# Substitutions in a Minibinder for a CopG Family Protein

The starting design is a 63-residue minibinder whose two helices and connecting loop lie against a largely helical stretch of its target, a ribbon-helix-helix CopG family protein from Sphingomonadaceae. All structures and binding outcomes here are computed, not measured.

Target: MNKPIIQRSVRFEADQIARLDAIAADQKRSFADLLRLVIVEYLEGHRAQSDSQLRLARVTEYAQAALDTIILEQHPEHREKIVAETARRMERYHAAR

Starting design: NDAGGTRAQRTRRFLIGLYRFVAANVAVAKRERRDHPGNSRFYSSLIRRFEDILLQIRFLLGL

Predicted complex (target, then binder):
């Protein structure tokens, strides 16, 4: 009992509460236990998730840089076509989402 | 294991390895998307980038 427990009141939309109540019942836990679990998971996952996102973004940059290097060194005559086609596919892929 | 091979053979081996590396990270990203539904758009966008990279590798290997 070394740290204070702090109470806060929060209002939710009715359908949010109904969905959370259904989940709590399915998991056989109280609403309060479910909410505390979600908060702990969010707080712990938020920082770890940011690190995971950075690592995954780094992989895309590494792989693209490796491909660009290979294309430049071994297929310079096709470089413009491949670069243009890749950019076109990436633009449509990301824009359409 | 053939460190000598032709440049084309060395490039092909590198591309196969790169394909496997990227594919493993697609699996990681899909697991992260499942486990963190609040960030689903971010992980889906990242997975699409990975899949485009895999297509580029397959294109180069099919040459």
């Amino acid at each position: 009992m070394n740290k204070p427990i702090i109470q806060r009141s929060v209002r939710f939309e009715a359908d949010q509460i109904a969905r959370l109540d259904a989940i709590a019942a399915d998991q056989k836990r109280s609403f309060a236990d479910l909410l505390r679990l979600v908060i702990v998971e969010y707080l712990e996952g938020h920082r770890a998730q940011s690190d995971s996102q950075l690592r995954l973004a780094r992989v895309t940059e590494y792989a693209q840089a490796a491909l660009d290097t290979i294309i430049l060194e071994q297929h310079p005559e096709h470089r413009e076509k491949i670069v243009a086609e890749t950019a076109r596919r990436m633009e449509r892929y990301h824009a359409a989402r | 294991n053939d460190a000598g091979g032709t440049r084309a053979q060395r490039t092909r081996r590198f591309l196969i390895g790169l394909y496997r590396f990227v594919a493993a990270n697609v699996a990681v990203a899909k697991r992260e998307r499942r486990d963190h539904p609040g960030n689903s758009r971010f992980y889906s966008s990242l997975i699409r980038r990975f899949e485009d990279i895999l297509l580029q590798i397959r294109f180069l290997l099919g040459l």

The binder's first helix runs along the target from Leu56 to Gln74, and its loop meets target Gln49. Its second helix shares that surface and also reaches target Met90 and Tyr93. Each variant is compared with the working design, the best one so far.

## Arg48Gln

Problem: If the second helix acquires Arg48Gln, which way does binding move?

Solution: Probably nowhere; the prediction stays flat. Glutamine rests against target Tyr93 as arginine does, suggesting that this contact needs no positive charge.

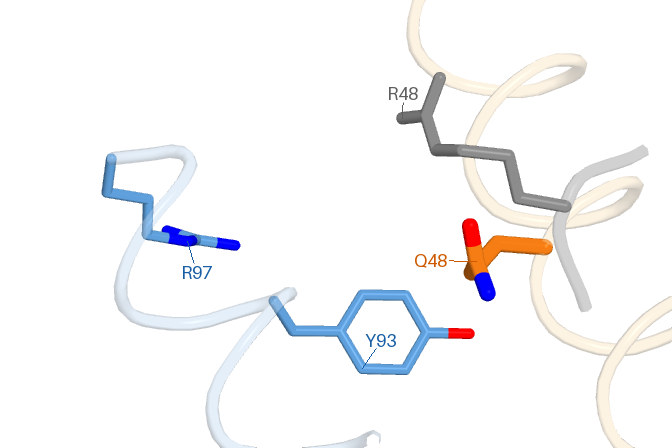
Arg48Gln near target Tyr93 and Arg97, with the old side chain gray, the new one orange and target residues blue. Here and below, any dashes link polar atoms that lie close in one sampled model; the description keeps to bonds found in a majority of the models.

## Leu60Met

Problem: Would Leu60Met, near the end of the second helix, compromise the binder's hold?

Solution: Unlikely; the predicted hold stays the same. Flexible methionine keeps leucine's contact with target Ile71 and also reaches Ile70, without evident benefit.

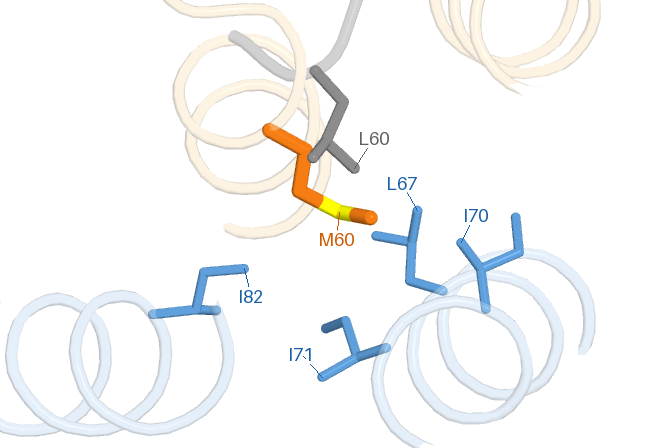
Leu60Met near target Leu67, Ile70, Ile71 and Ile82.

## Arg48Asn

Problem: If Arg48Asn is made, does binding suffer?

Solution: No, it is expected to hold steady. Asparagine retains the contact with target Tyr93 and adds His94, but this shorter amide offers no advantage either.

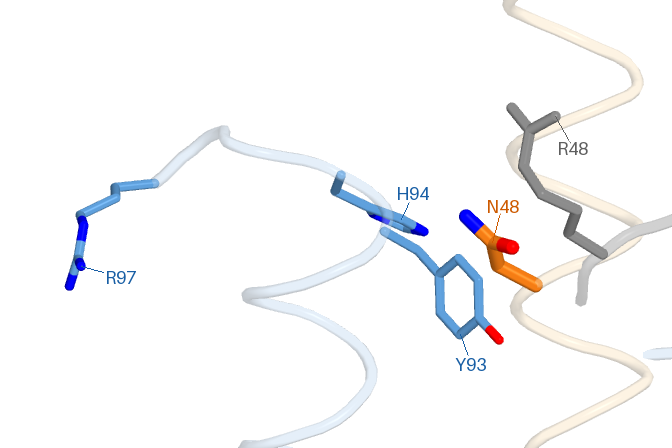
Arg48Asn near target Tyr93, His94 and Arg97.

## Val28Trp and Arg49Ile

Problem: With Val28Trp in the first helix and Arg49Ile in the second, where does binding go?

Solution: Downward, by prediction. Originally, Val28 touches target Leu56, while Arg49 lies against target Thr60 and Met90 and forms a salt bridge with Glu61. The variant cannot be placed reliably, so its contacts are unknown. Crowding by tryptophan or loss of the charge pair could be responsible.

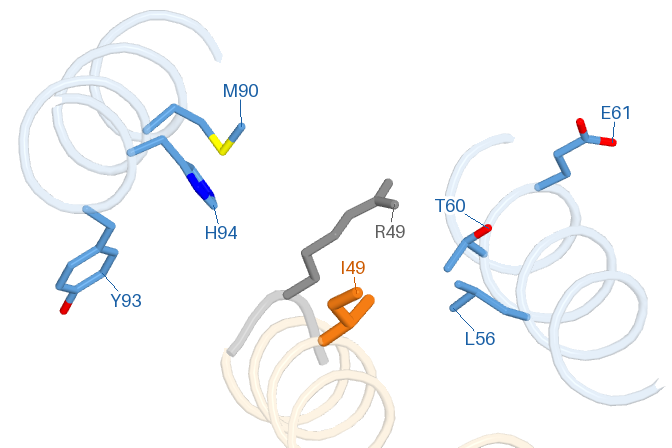
Arg49Ile with target Leu56, Thr60, Glu61, Met90, Tyr93 and His94.

## Asn39Phe

Problem: Would Asn39Phe, in the loop, loosen the binder's grip?

Solution: Unlikely; the modelled grip tightens. Asparagine's hydrogen bond to target Gln49 gives way to a ring lying against Gln49 and Gln53, possibly covering them better. Elsewhere, binder His36 gains a hydrogen bond to target Glu41, and binder Arg48 leaves target Tyr93. The working design takes on Phe39.

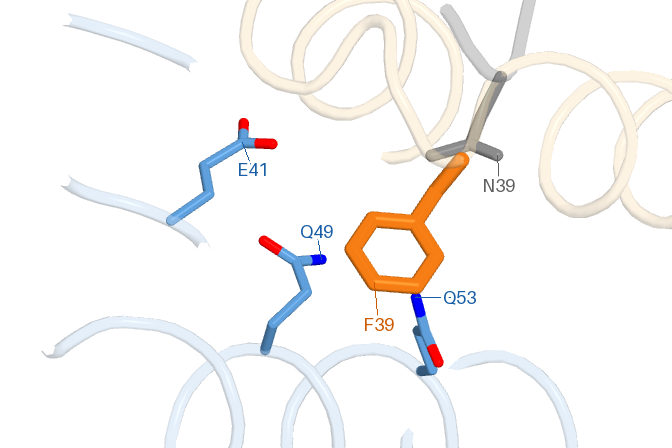
Asn39Phe near target Glu41, Gln49 and Gln53.

## Ala29Leu and Phe59Leu

Problem: Does binding suffer with Ala29Leu in the first helix and Phe59Leu in the second?

Solution: Yes, it is predicted to suffer severely. Ala29 only grazes target Leu56, while Phe59 covers target Ile82 and Glu85. No dependable arrangement emerges for the variant. Leucine may be too bulky at the first site or too small at the second, but the effects cannot be separated.

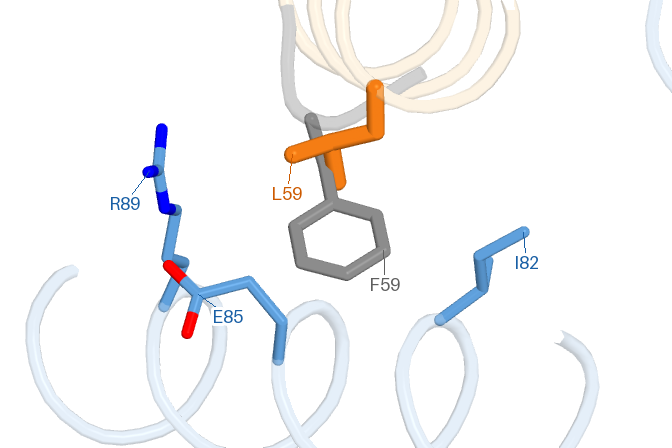
Phe59Leu with target Ile82, Glu85 and Arg89.

## Asp52Asn

Problem: Suppose the second helix acquires Asp52Asn. Which way does binding shift?

Solution: Predicted binding stays level. Aspartate touches target Met90, whereas neutral asparagine finds no lasting partner. Binder Ile53 meanwhile picks up target Leu67.

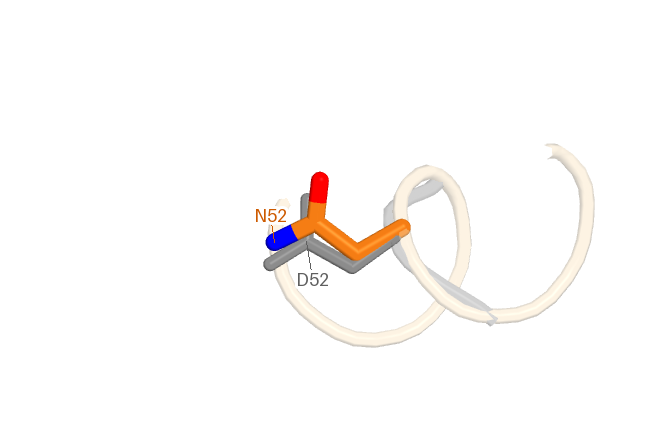
Asp52Asn, with the old binder overlaid on the new pose and no target residue close enough to draw.

## Arg41Asp

Problem: Would Arg41Asp, early in the second helix, compromise the hold?

Solution: Unlikely; the computed hold is much the same. Neither side chain consistently reaches the target, which may explain why charge reversal is tolerated. Binder His36 loses its hydrogen bond to target Glu41 at no apparent cost.

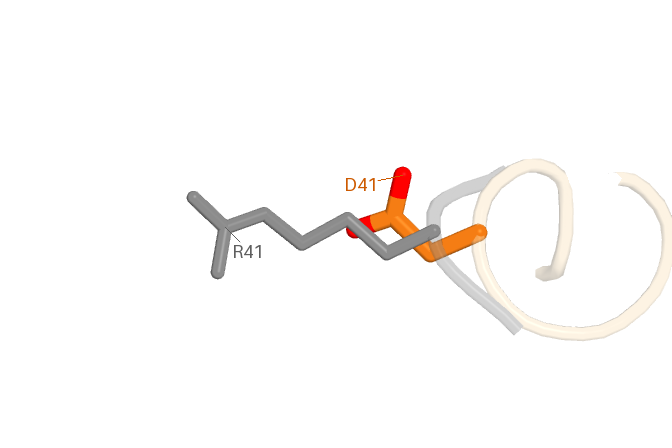
Arg41Asp, with no target residue close enough to draw.

## Ile53Leu

Problem: If the second helix takes Ile53Leu, does binding suffer?

Solution: No, it holds steady in the prediction. Leucine matches isoleucine in size and nonpolar character, keeping target Thr60 and Ala63 while adding Gln64.

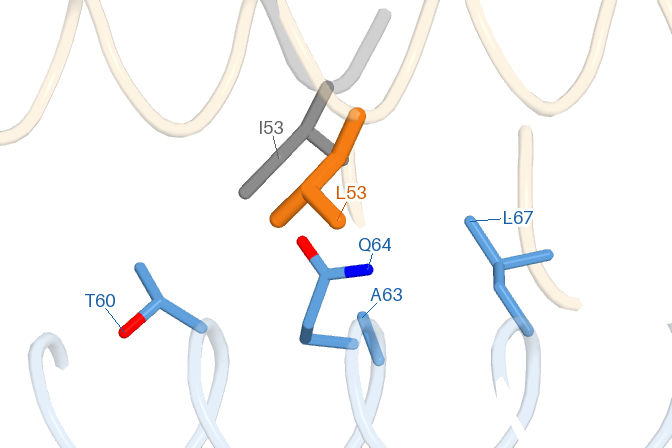
Ile53Leu near target Thr60, Ala63, Gln64 and Leu67.

## Phe50Val

Problem: In which direction does Phe50Val, midway along the second helix, move binding?

Solution: Downward, the prediction says. Phenylalanine spans target Leu56, Val59 and Thr60, but valine reaches only Thr60. The smaller side chain probably leaves a hydrophobic gap, which a new contact between binder Ile53 and target Gln64 does not offset.

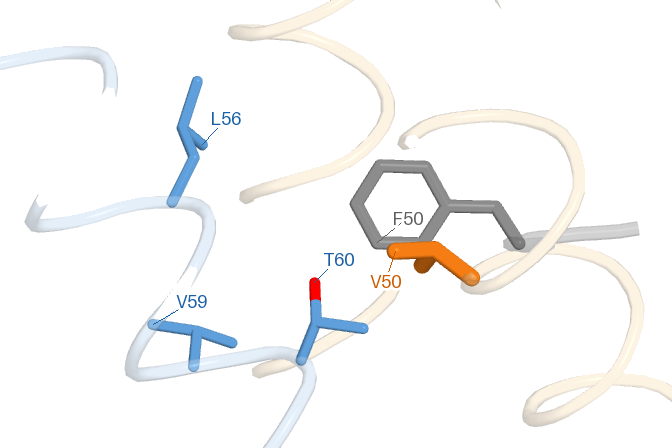
Phe50Val near target Leu56, Val59 and Thr60.

## Leu55Trp

Problem: Is Leu55Trp, in the second helix, likely to weaken the hold?

Solution: No, the hold is expected to tighten. Leucine touches target Met90; tryptophan instead spreads across Ile82, Glu85 and Arg89, whose carbon chains plausibly suit its broad ring. Binder Asp52 now touches and hydrogen-bonds to target Thr86, and binder Arg48 regains target Tyr93, though binder His36 loses its bond to target Glu41. Trp55 joins the working design.

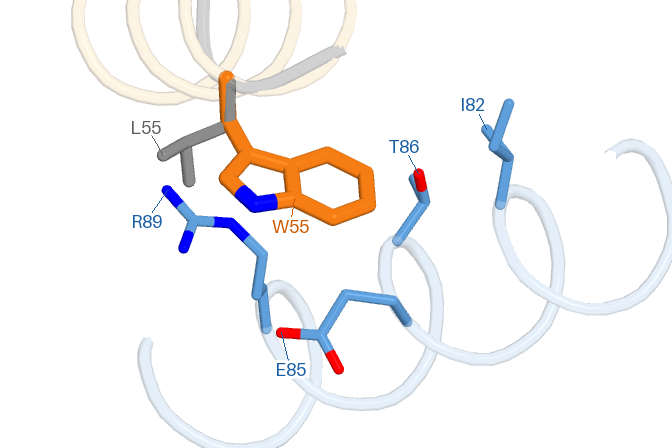
Leu55Trp near target Ile82, Glu85, Thr86 and Arg89, with the old binder overlaid on the new pose.

## Ile53Met

Problem: Would binding suffer from Ile53Met?

Solution: Yes, predicted binding falls. Methionine keeps isoleucine's contacts with target Thr60, Ala63 and Leu67 and adds Gln64, while binder Arg49 gains a salt bridge to target Glu61. However, binder Thr11 and Asp52 lose target Ile70 and Thr86, respectively. Since leucine is tolerated here, methionine's longer reach may be shifting the binder.

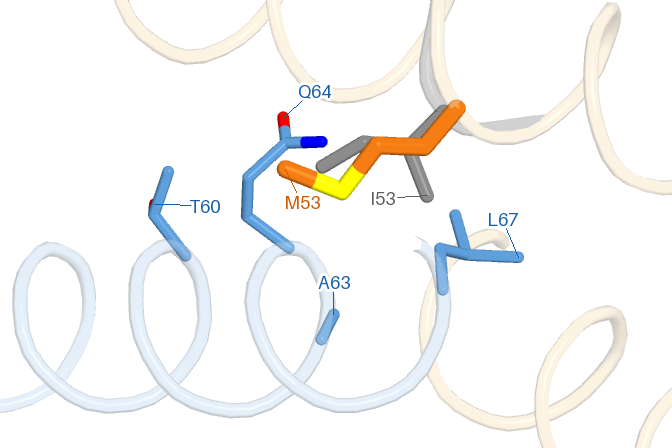
Ile53Met near target Thr60, Ala63, Gln64 and Leu67.

## Ser45Tyr

Problem: If the second helix acquires Ser45Tyr, where does binding go?

Solution: Probably nowhere; modelled binding is flat. Neither residue keeps in touch with the target, and binder Asp52 loses its contacts with target Thr86 without a clear penalty.

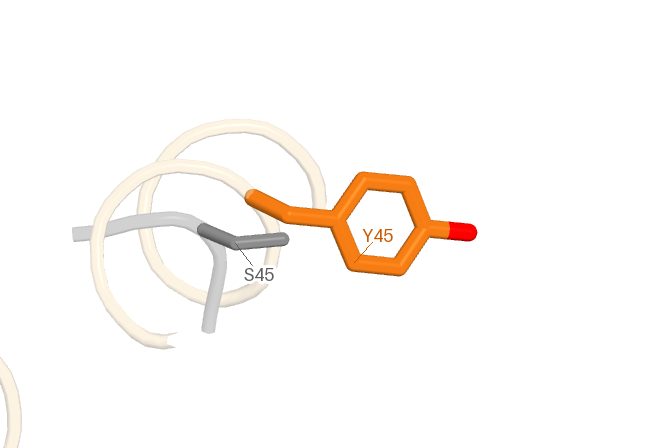
Ser45Tyr, with no target residue close enough to draw.

## Pro37Val and Phe39Leu

Problem: Would the loop substitutions Pro37Val and Phe39Leu compromise the hold?

Solution: Yes, the predicted hold weakens. Binder position 37 has no stable contact either way, while Leu39 keeps target Gln49 and trades Gln53 for His46. Binder Glu32 gains a hydrogen bond to target Ser52, and binder Val28 leaves target Leu56. Losing proline's rigidity, the aromatic ring or both may reshape the loop.

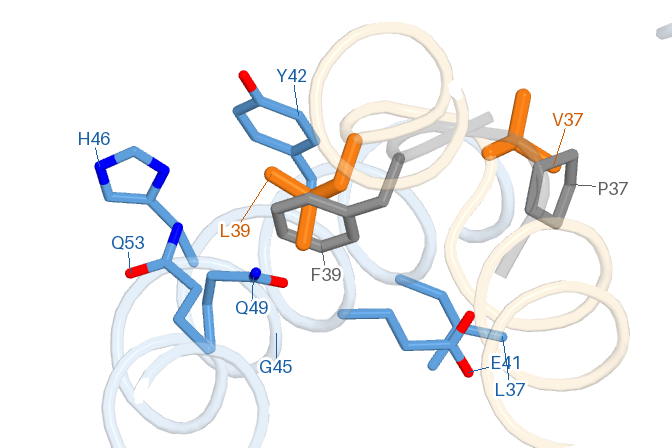
Pro37Val and Phe39Leu near target Leu37, Glu41, Tyr42, Gly45, His46, Gln49 and Gln53.

## Ile57Tyr

Problem: If Ile57Tyr is made in the second helix, does binding suffer?

Solution: Yes, computed binding drops sharply. Tyrosine retains isoleucine's contact with target Leu67, reaches Ala63 and hydrogen-bonds to its backbone, while binder Glu32 bonds to target Ser52. Yet binder Arg7, Phe14 and Leu18 lose target Gln74, Ala66 and Ala63, respectively. The larger ring appears to wedge the first helix away.

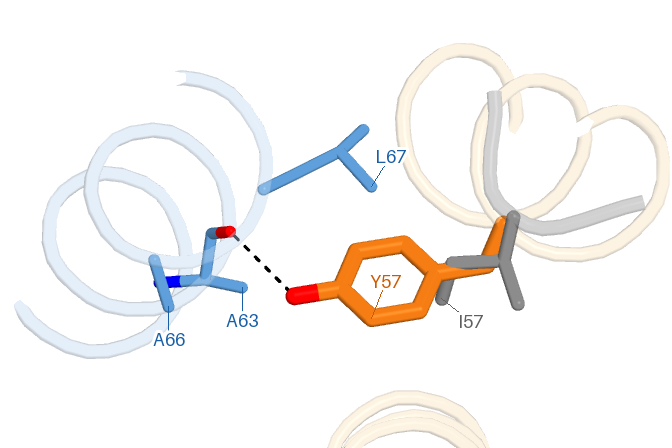
Ile57Tyr near target Ala63, Ala66 and Leu67.

## Arg41Asp with Trp55 present

Problem: Now that the working design carries Trp55, which way does Arg41Asp move binding?

Solution: Neither way, by prediction. Both side chains still lack a persistent target partner, and the working design is unchanged.

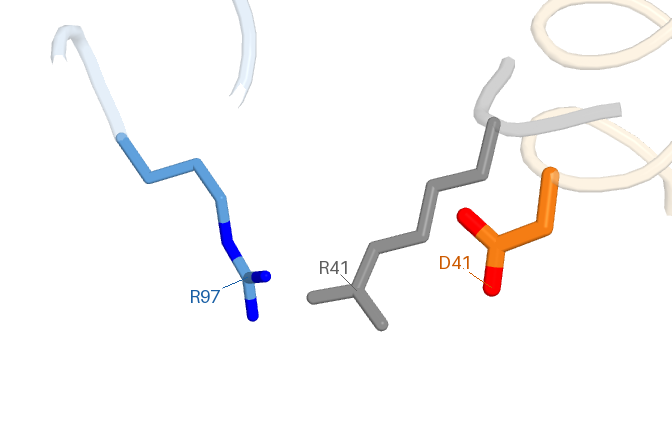
Arg41Asp with target Arg97.

## Phe39Asp

Problem: Would Phe39Asp, in the loop, loosen the grip?

Solution: Unlikely; the predicted grip is about equal. Aspartate hydrogen-bonds to target Gln49 and Gln53, the residues phenylalanine leans on, while binder Asp52 stops packing against target Thr86. These glutamines seem to accept either a ring or a carboxylate. Phe39 stays.

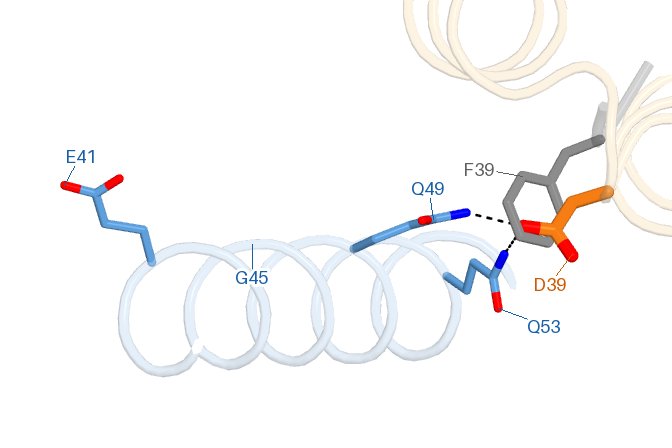
Phe39Asp near target Glu41, Gly45, Gln49 and Gln53.

## Arg48Phe

Problem: Does binding suffer if the second helix takes Arg48Phe?

Solution: No, it is predicted to improve. Arginine touches target Tyr93, whereas phenylalanine sits against Arg89, Met90 and Tyr93, although binder Phe39 loses target Gln49. Glutamine and asparagine remove the same charge from the starting design without benefit, so the ring's broader packing is the likelier cause. Phe48 is carried forward.

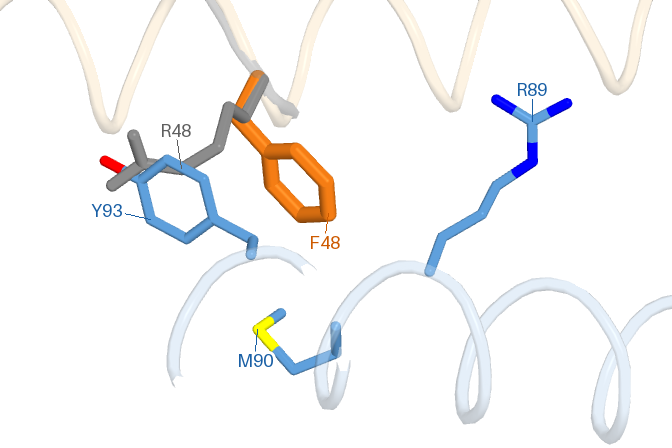
Arg48Phe near target Arg89, Met90 and Tyr93.

## Arg41Asp and Ser45Tyr

Problem: If the working design acquires Arg41Asp and Ser45Tyr together, which way does binding move?

Solution: Upward, the prediction indicates. Binder Arg41 now lies near the like-charged target Arg97, and aspartate forms a salt bridge there instead. Tyr45 keeps serine's backbone hydrogen bond to target Tyr93 and adds packing against Met90 and Tyr93. Binder Phe39 regains target Gln49. Neither substitution helps alone earlier, so Phe48 may have brought this region within reach, but their separate shares are unknown. Both are kept.

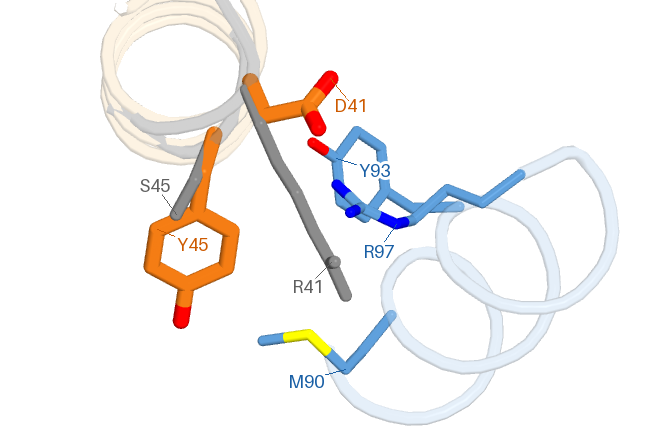
Arg41Asp and Ser45Tyr near target Met90, Tyr93 and Arg97.

## What this target wants from a binder

The best design combines Asn39Phe, Arg41Asp, Ser45Tyr, Arg48Phe and Leu55Trp, and its predicted binding is far better than the starting design's.

Final design: NDAGGTRAQRTRRFLIGLYRFVAANVAVAKRERRDHPGFSDFYSYLIFRFEDILWQIRFLLGL

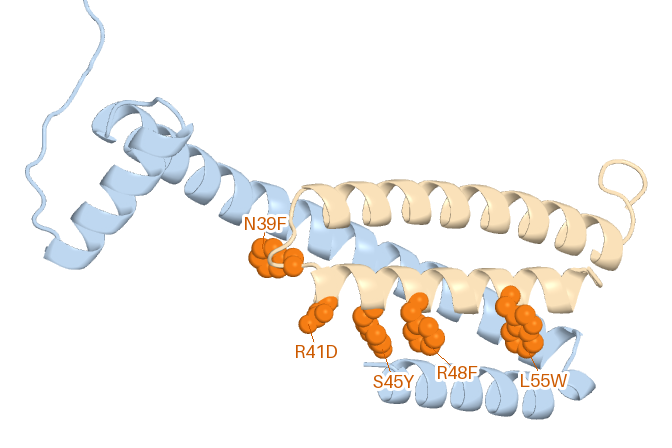
The whole final complex, with the target pale blue, the binder pale orange and side chains that differ from the start as orange spheres.

The predictions favor a closely fitted hydrophobic core, with binder Phe14, Leu18, Phe21, Leu46, Phe50, Ile53 and Ile57 covering the target from Leu56 to Ile70. Size matters here: binder position 50 prefers phenylalanine to valine, 53 accepts isoleucine or leucine but disfavors methionine, and 57 strongly disfavors tyrosine.

Around that core, they favor aromatic side chains at binder positions 48 and 55, facing the target from Ile82 to Tyr93. With those present, Tyr45 together with an aspartate at 41, opposite target Arg97, helps further. At binder position 39, phenylalanine and aspartate serve about equally against the target's glutamines.

The paired substitutions argue, less specifically, for keeping binder Val28, Ala29, Pro37, Arg49 and Phe59. Above all, the predictions discourage gaining a local contact at the cost of packing elsewhere along the helices.